The starting design was a 76-residue minibinder set against a DinB family protein from Chloroflexota.

Target sequence: MTIIDNQMLWRQFGVAIDMFSDALRDCPEELWEKRLWEDRPDQWVAAGFSAFWYLCYHTLFWLDLYLTGAEEGFAPPAPFDLVEMDAGEVLPRTYTREELLRYLEYCRRKCQETIGALSTEQAYRLCRFPWGELPFAELQLYNLRHVQEHAAQLRMFLGQQAGKSTG

Starting binder: MVVPEAMVELFKKVISNSKGFDKEEVNRLIDRKKERNGGIMYFEDLEEIYDLQYEKANEEDKEILDELMRLIIKYV

Predicted complex (target, then binder):
């Protein structure tokens, strides 16, 4: 038995991923490269990092990496590269909705398999990042919150933009 | 965006390791923000603290602050 019911955790991930998926699918073509907020003059990331498509990529990349639980040796599937590991130097080329939808399905499968098979030993495995270390299960709770937070940002943006087009 | 406690502690540690920052002011501002937010720090709260320290910082300390913010924003 694990300290967390695997199926309960998977259902919560599923809802967060579905909310994210709905925003990704619902984004009108004209908003794909729109920034959710204005860049600040001295920001620490490339100009345009809050573009809708980039936040989608950012969300999926970290969902993928956090499900692995380690940065060493990690690589996303093709055609995505490791630009996010250098967060602030350069944005990648704009990824298409279709590319990001494929990455989303890859991440959904990985999440289902990883969380569904979570053992007590795996749940307590320590994961190390430059900012600290934490048990894998706690990392997955953070991972869930991170997906949900960005999904909400994306959904709020779409709602705000729809209101502007009618006003 | 919510900043995990470990990242807040990293921020405080980096600030206290440099002689050029006002660590007492930073710690007070962090405590005040957490008090208002039920114990939570948002990235926007760190941005406010960054701006206050950056304004006073020399070029070496500005680089330290920029690297610290770049590190944190990557994960949030």
């Amino acid at each position: 038995m694990t300290i967390i019911d695997n199926q309960m955790l998977w259902r919560q991930f599923g809802v967060a991923i579905d909310m994210f998926s709905d925003a990704l699918r619902d984004c009108p073509e004209e908003l794909w490269e729109k920034r959710l907020w204005e860049d600040r003059p001295d920001q620490w990331v490339a100009a345009g990092f809050s573009a809708f498509w980039y936040l989608c990529y950012h969300t999926l990349f970290w969902l993928d990496l956090y499900l692995t639980g380690a940065e060493e040796g990690f690589a996303p599937p093709a055609p995505f590269d490791l630009v996010e590991m250098d967060a602030g130097e350069v944005l990648p080329r704009t990824y298409t909705r279709e590319e990001l939808l494929r990455y989303l399905e890859y991440c959904r499968r990985k999440c289902q398999e990883t969380i569904g098979a979570l053992s007590t030993e795996q749940a307590y495995r320590l994961c190390r990042f430059p900012w600290g270390e934490l048990p894998f299960a706690e990392l997955q709770l953070y991972n869930l919150r991170h997906v949900q937070e960005h999904a909400a940002q994306l959904r709020m943006f779409l709602g705000q933009q729809a209101g502007k087009s009618t006003g | 965006m919510v900043v995990p406690e470990a990242m807040v502690e990293l921020f405080k540690k980096v600030i206290s390791n440099s002689k050029g920052f006002d660590k007492e002011e930073v710690n007070r501002l962090i405590d005040r923000k957490k008090e208002r937010n039920g114990g939570i720090m948002y990235f926007e709260d760190l941005e406010e603290i960054y701006d206050l320290q950056y304004e006073k910082a020399n070029e070496e300390d500005k680089e330290i602050l920029d690297e610290l913010m770049r590190l944190i924003i990557k994960y949030v």

The binder's first helix lay against target W131, while its third and fourth helices gathered around target W44. The end of the fourth helix reached target W62, Y66 and E71, and the backbone at the chain's two ends hydrogen-bonded to target E149, H146 and H150.

All structures and outcomes here are model predictions, and experiments might show something different. Each mutant was made from the running best and replaced it only if it came out ahead.

## Y75K

Binder Y75 sat among target W62, Y66 and W131 and hydrogen-bonded to E71. With Y75K, association was predicted to be strongly disfavored relative to the running best. The mutant could not be placed reliably. Lysine's slender chain may be a poor substitute for a flat group with a polar edge.

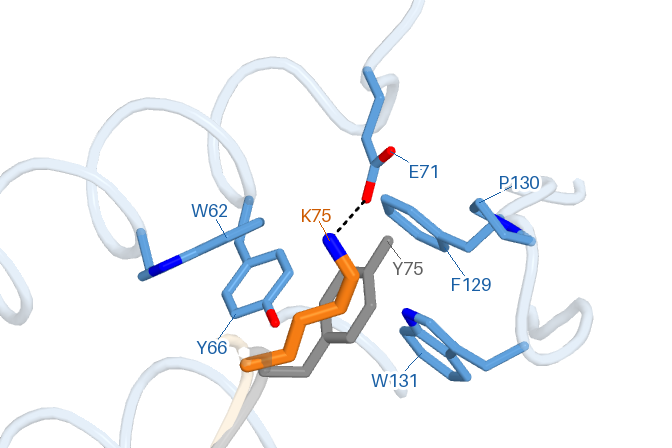
Y75K near target W62, Y66, E71 and W131, with the old side chain gray, the new one orange and target residues blue. Each close-up shows one of several predicted models, with close polar atoms joined by dashes; only those that persist from model to model count as bonds in the text.

## D51Q

Binder D51 formed a salt bridge with target R40, close to the like-charged D42. With D51Q, the complex was expected to be less stable. Glutamine kept no consistent contact, suggesting that the attraction to R40 outweighed any repulsion from D42.

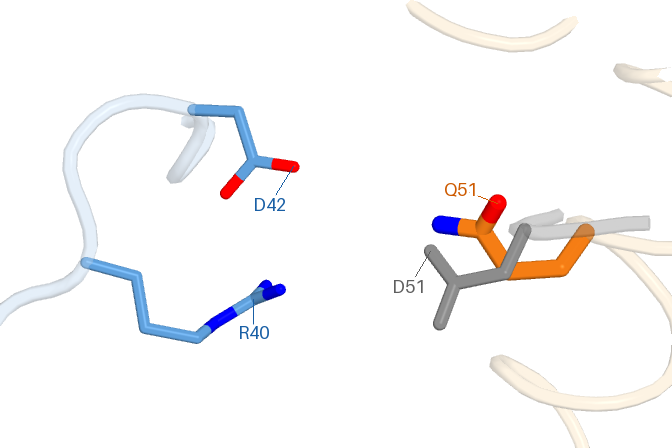
D51Q with target R40 and D42.

## L10I

Binder L10, in the first helix, rested against target W131. The prediction for L10I was a setback. Isoleucine only grazed target P130, and the backbone hydrogen bond from binder Y75 to target Y66 disappeared. Branching close to the backbone probably left isoleucine unable to reach W131.

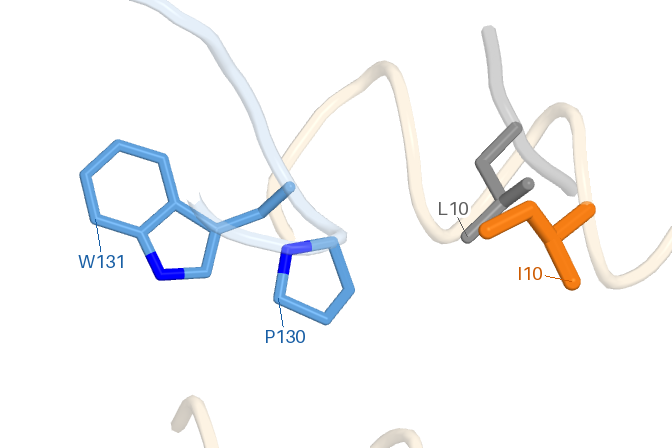
L10I beside target P130 and W131.

## D51F

D51F put an aromatic ring in place of the aspartate paired with target R40. Computed association was weaker than for the running best. Although a ring can stack against arginine, this one found no lasting partner to make up for the salt bridge.

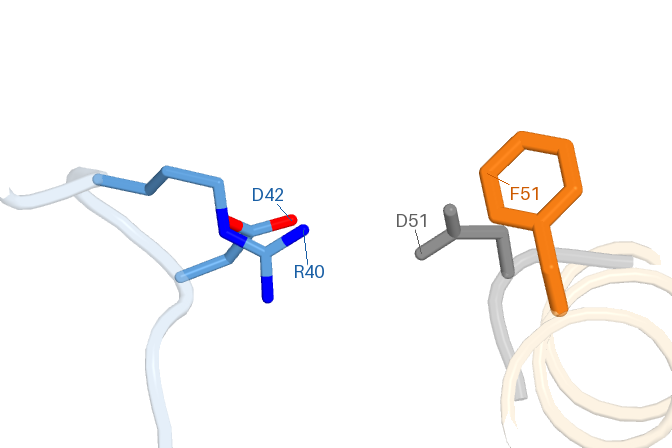
D51F with target R40 and D42.

## D51N

D51N kept the shape of the aspartate facing target R40 but removed its charge. The modelled complex was less stable. Asparagine also failed to hold a contact, and so close a substitution points to the charge itself as what mattered.

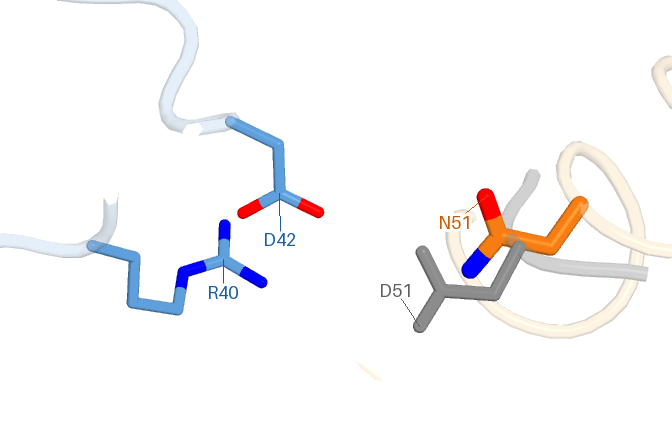
D51N near target R40 and D42.

## M7V

Binder M7 leaned on target W131. M7V amounted to a predicted step backward. Valine still met W131, but binder Y75 lost touch with target Y66. The shorter, branched side chain may have shifted how the binder sat.

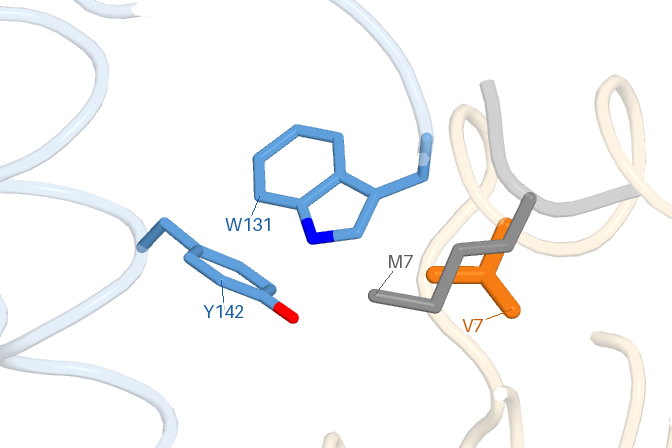
M7V alongside target W131 and Y142.

## M69V

Binder M69, in the fourth helix, lay against target W44. For the binder carrying M69V, association was predicted to be heavily disfavored. No dependable binding pose emerged. Valine has less reach and suits helices less well, and either could have unsettled the cluster around W44.

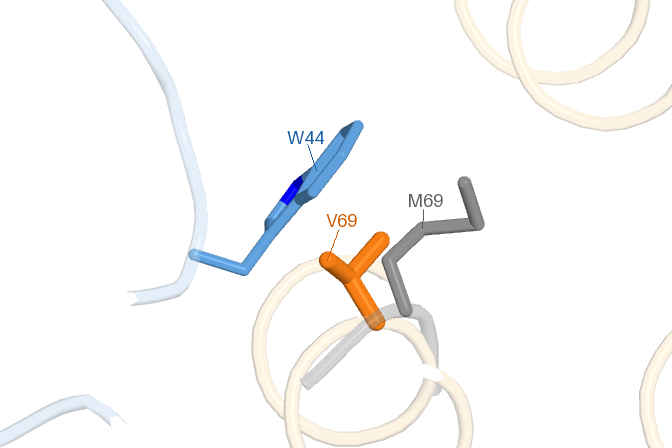
M69V laid onto the earlier design's pose, with target W44.

## D66E

Binder D66 touched target W44 and hydrogen-bonded to it. With D66E, the complex was expected to be about as stable as before. Glutamate only brushed W44, and binder Y75 lost contact with target Y66. The contacts do not explain why these losses cost so little.

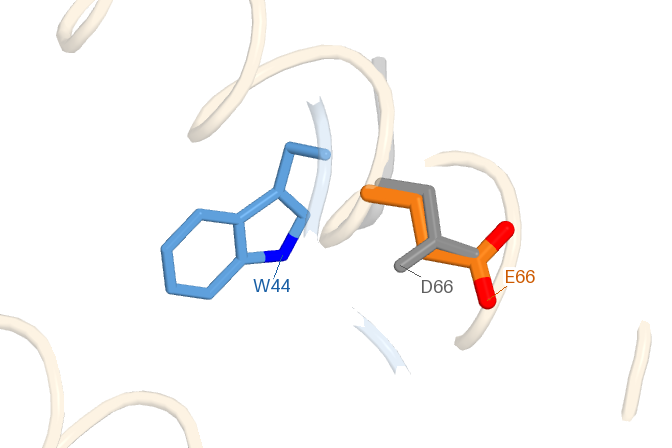
D66E next to target W44.

## Y50F

Binder Y50 was another neighbor of target W44. Y50F, which removes only the hydroxyl, was a computed setback. The ring stayed against W44, but binder F43 and E47 no longer touched it. The hydroxyl may have helped position this group of residues.

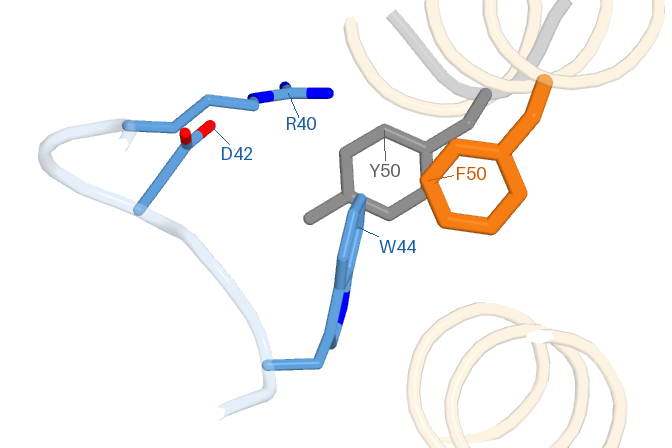
Y50F with target R40, D42 and W44.

## M7W

M7W swapped the methionine resting on target W131 for a tryptophan. Association was predicted to be far less favorable than for the running best, and the binder's placement became uncertain. With valine also falling short, this spot seems to suit a long, flexible chain over a stubby one or a bulky, rigid ring.

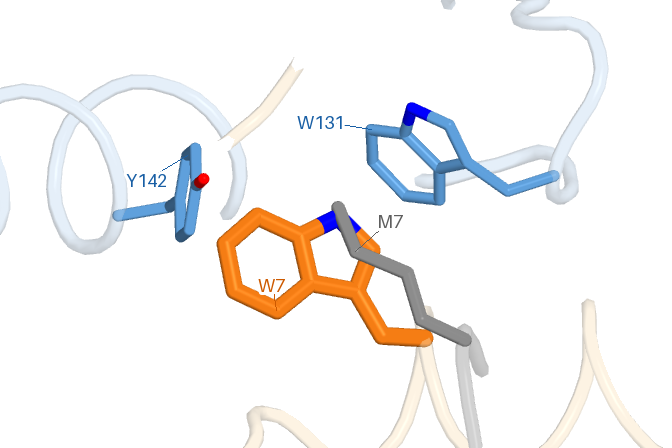
M7W alongside target W131 and Y142.

## M1E

Binder M1 lay against target E149 and hydrogen-bonded to it through the backbone. With M1E, the complex was expected to lose stability. Glutamate preserved those contacts, reached target H150 and added a hydrogen bond to Q153. Putting a negative charge beside E149 may have cost more than these additions returned.

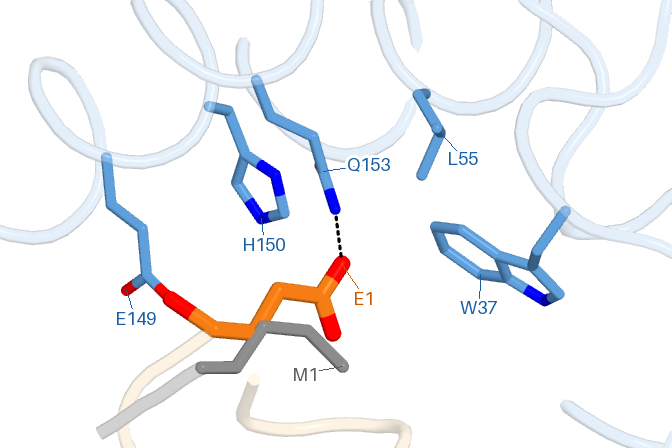
M1E with target W37, E149, H150 and Q153.

## Y75L

Y75L put leucine in place of the tyrosine that lay among the target's aromatic rings and bonded to E71. The prediction was a large setback, with no trustworthy pose. Leucine is hydrophobic, but it lacks both a flat face for those rings and a hydrogen-bond donor for E71, which may explain the loss.

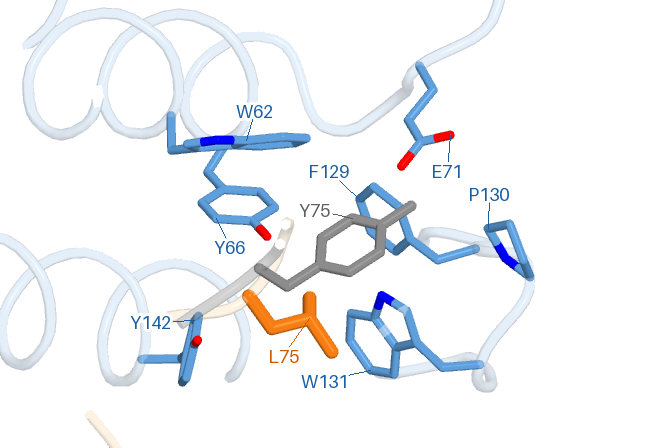
Y75L among target W62, Y66, E71 and W131.

## K74F

Binder K74 touched target W62, M85 and A87, hydrogen-bonding to the backbone of M85 and, through its own backbone, to W62. With K74F, computed association fell behind the running best, and the pose was unreliable. A phenyl ring cannot donate hydrogen bonds, so it probably suited the backbone of this target loop less well than lysine's amine.

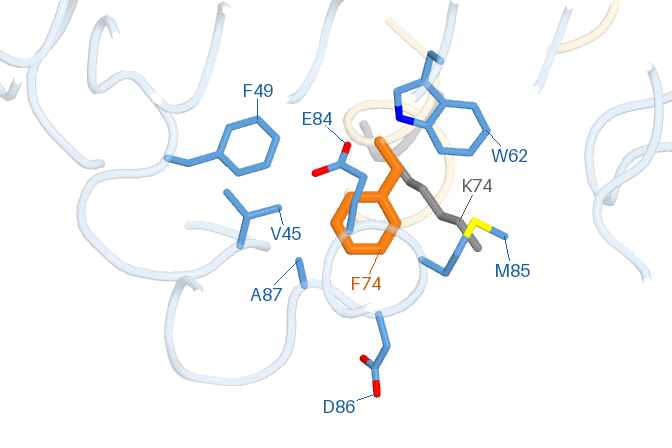
K74F near target W62, E84, M85, D86 and A87.

## A6L

Binder A6, in the first helix, touched target W131 with its lone methyl group. With A6L, the modelled complex was more stable, and this mutant became the running best. Leucine met both W131 and G132, likely covering surface that alanine had left exposed. Across the interface, binder Y50 and R70 gained hydrogen bonds to target Q43.

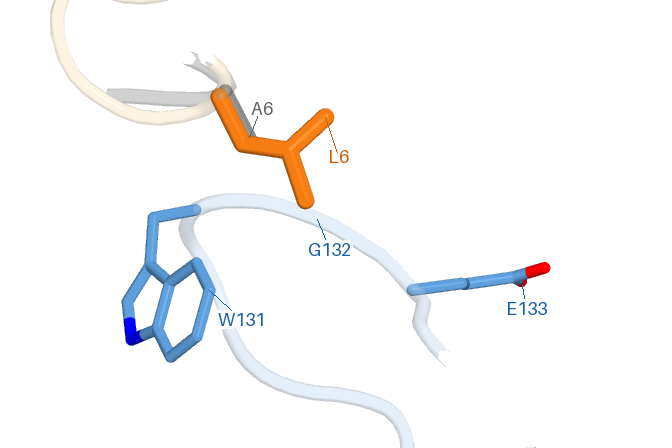
A6L beside target W131, G132 and E133.

## R70Y

In the A6L design, binder R70 lay against target W44 and hydrogen-bonded to the backbone of Q43. R70Y was predicted to be a neutral change, so it was not carried forward. Tyrosine stayed on W44 and reached target A87, bonding to its backbone, while binder Y50 lost its bond to Q43. The gains and losses apparently balanced.

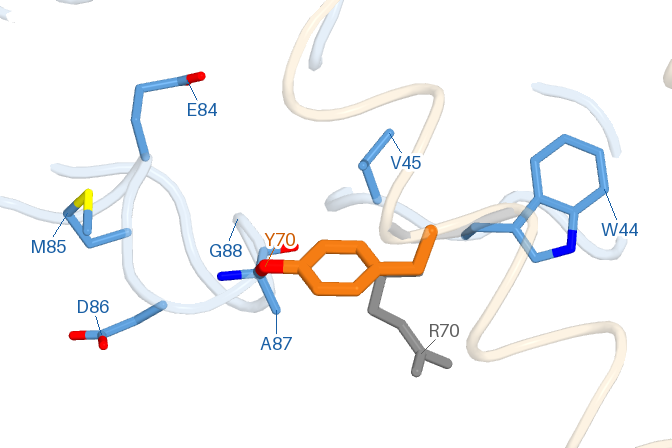
R70Y with target W44, D86, A87 and G88.

## R70T

R70T replaced the same arginine, next to target Q43 and W44, with a short polar residue. Predicted association was on par with the running best, which stayed in place. Threonine made only glancing contact with target W44 and A87. That three such different side chains fared alike suggests this position contributed little.

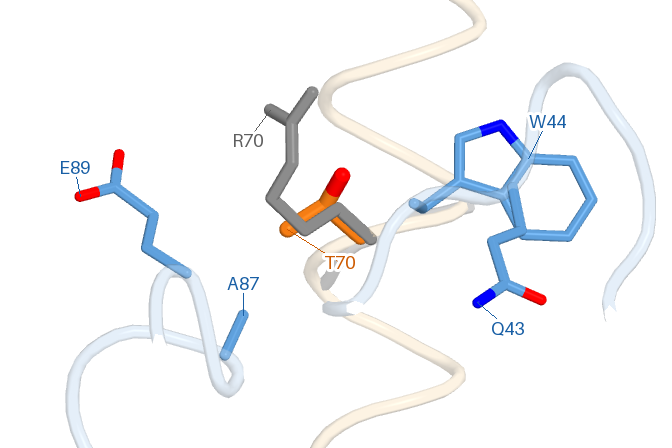
R70T near target Q43, W44, A87 and E89.

## L10Y

L10Y put tyrosine in place of the leucine resting on target W131. The complex was expected to be more stable, and the mutation joined A6L in the running best. Tyrosine lay against both target P130 and W131, and binder L6 now reached target L134. Aromatic rings pack well against proline and tryptophan, and this one probably supplied the reach that isoleucine lacked.

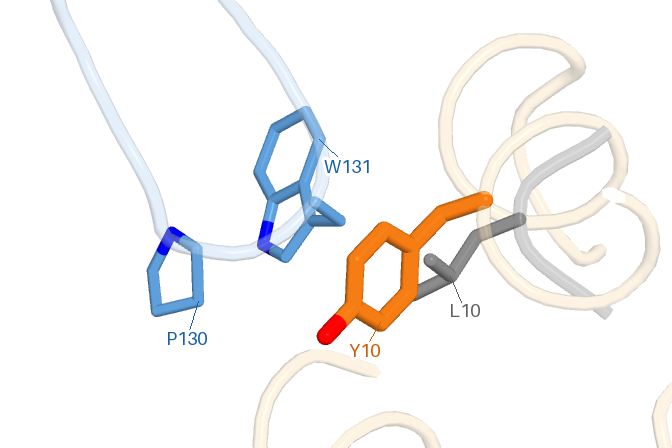
L10Y beside target P130 and W131.

## Y75R

With A6L + L10Y in place, binder Y75 touched target W62, Y66, F129 and W131 and still hydrogen-bonded to E71. Y75R was a predicted improvement and became the running best. Arginine formed a salt bridge with E71 and kept the contact with W62 and the backbone bond to target Y142, though it gave up the other rings.

Charge alone seems an unlikely explanation, since lysine fared so poorly. Arginine's tip, like tyrosine's, is flat and donates hydrogen bonds, a combination that lysine and leucine lack. Those two were tried before A6L + L10Y, however, so the changed surroundings may also have mattered.

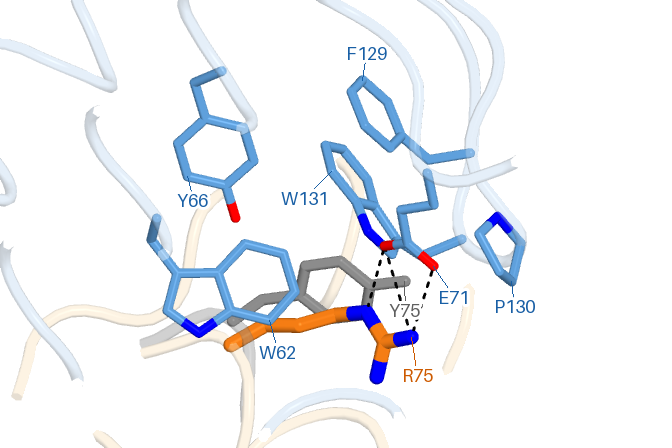
Y75R among target W62, Y66, E71, F129 and W131.

## The final design

The best design overall carried A6L + L10Y + Y75R. It was predicted to bind far better than the starting design, and its interface was modelled with confidence.

Final binder: MVVPELMVEYFKKVISNSKGFDKEEVNRLIDRKKERNGGIMYFEDLEEIYDLQYEKANEEDKEILDELMRLIIKRV

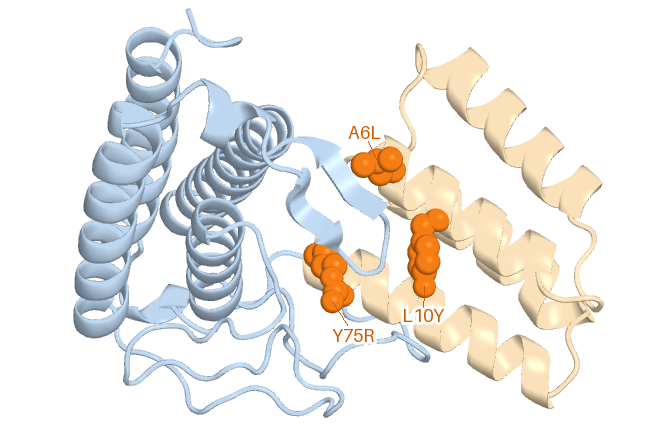
The final complex, with the target pale blue, the binder pale orange and the side chains that differ from the start as orange spheres.

## What this target wants

The predictions favor generous hydrophobic cover around target P130, W131 and L134: leucine at binder position 6, methionine at 7 and tyrosine at 10. Fit appears to matter as much as size, since valine or tryptophan at 7 and isoleucine at 10 all fell short.

Around target W44, they favor keeping binder M69 and Y50, hydroxyl included, with the negative charge of D51 facing nearby target R40. Binder position 66 tolerated glutamate, and 70 accepted both tyrosine and threonine.

At the end of the fourth helix, the predictions favor lysine over phenylalanine at 74, where it can bond to the backbone of a target loop. Position 75 appears to need a flat hydrogen-bond donor that can lie on target W62 and pair with E71, with arginine doing best in the final setting. They argue against lysine or leucine there, valine at 69, an uncharged residue at 51, and glutamate at position 1, beside target E149.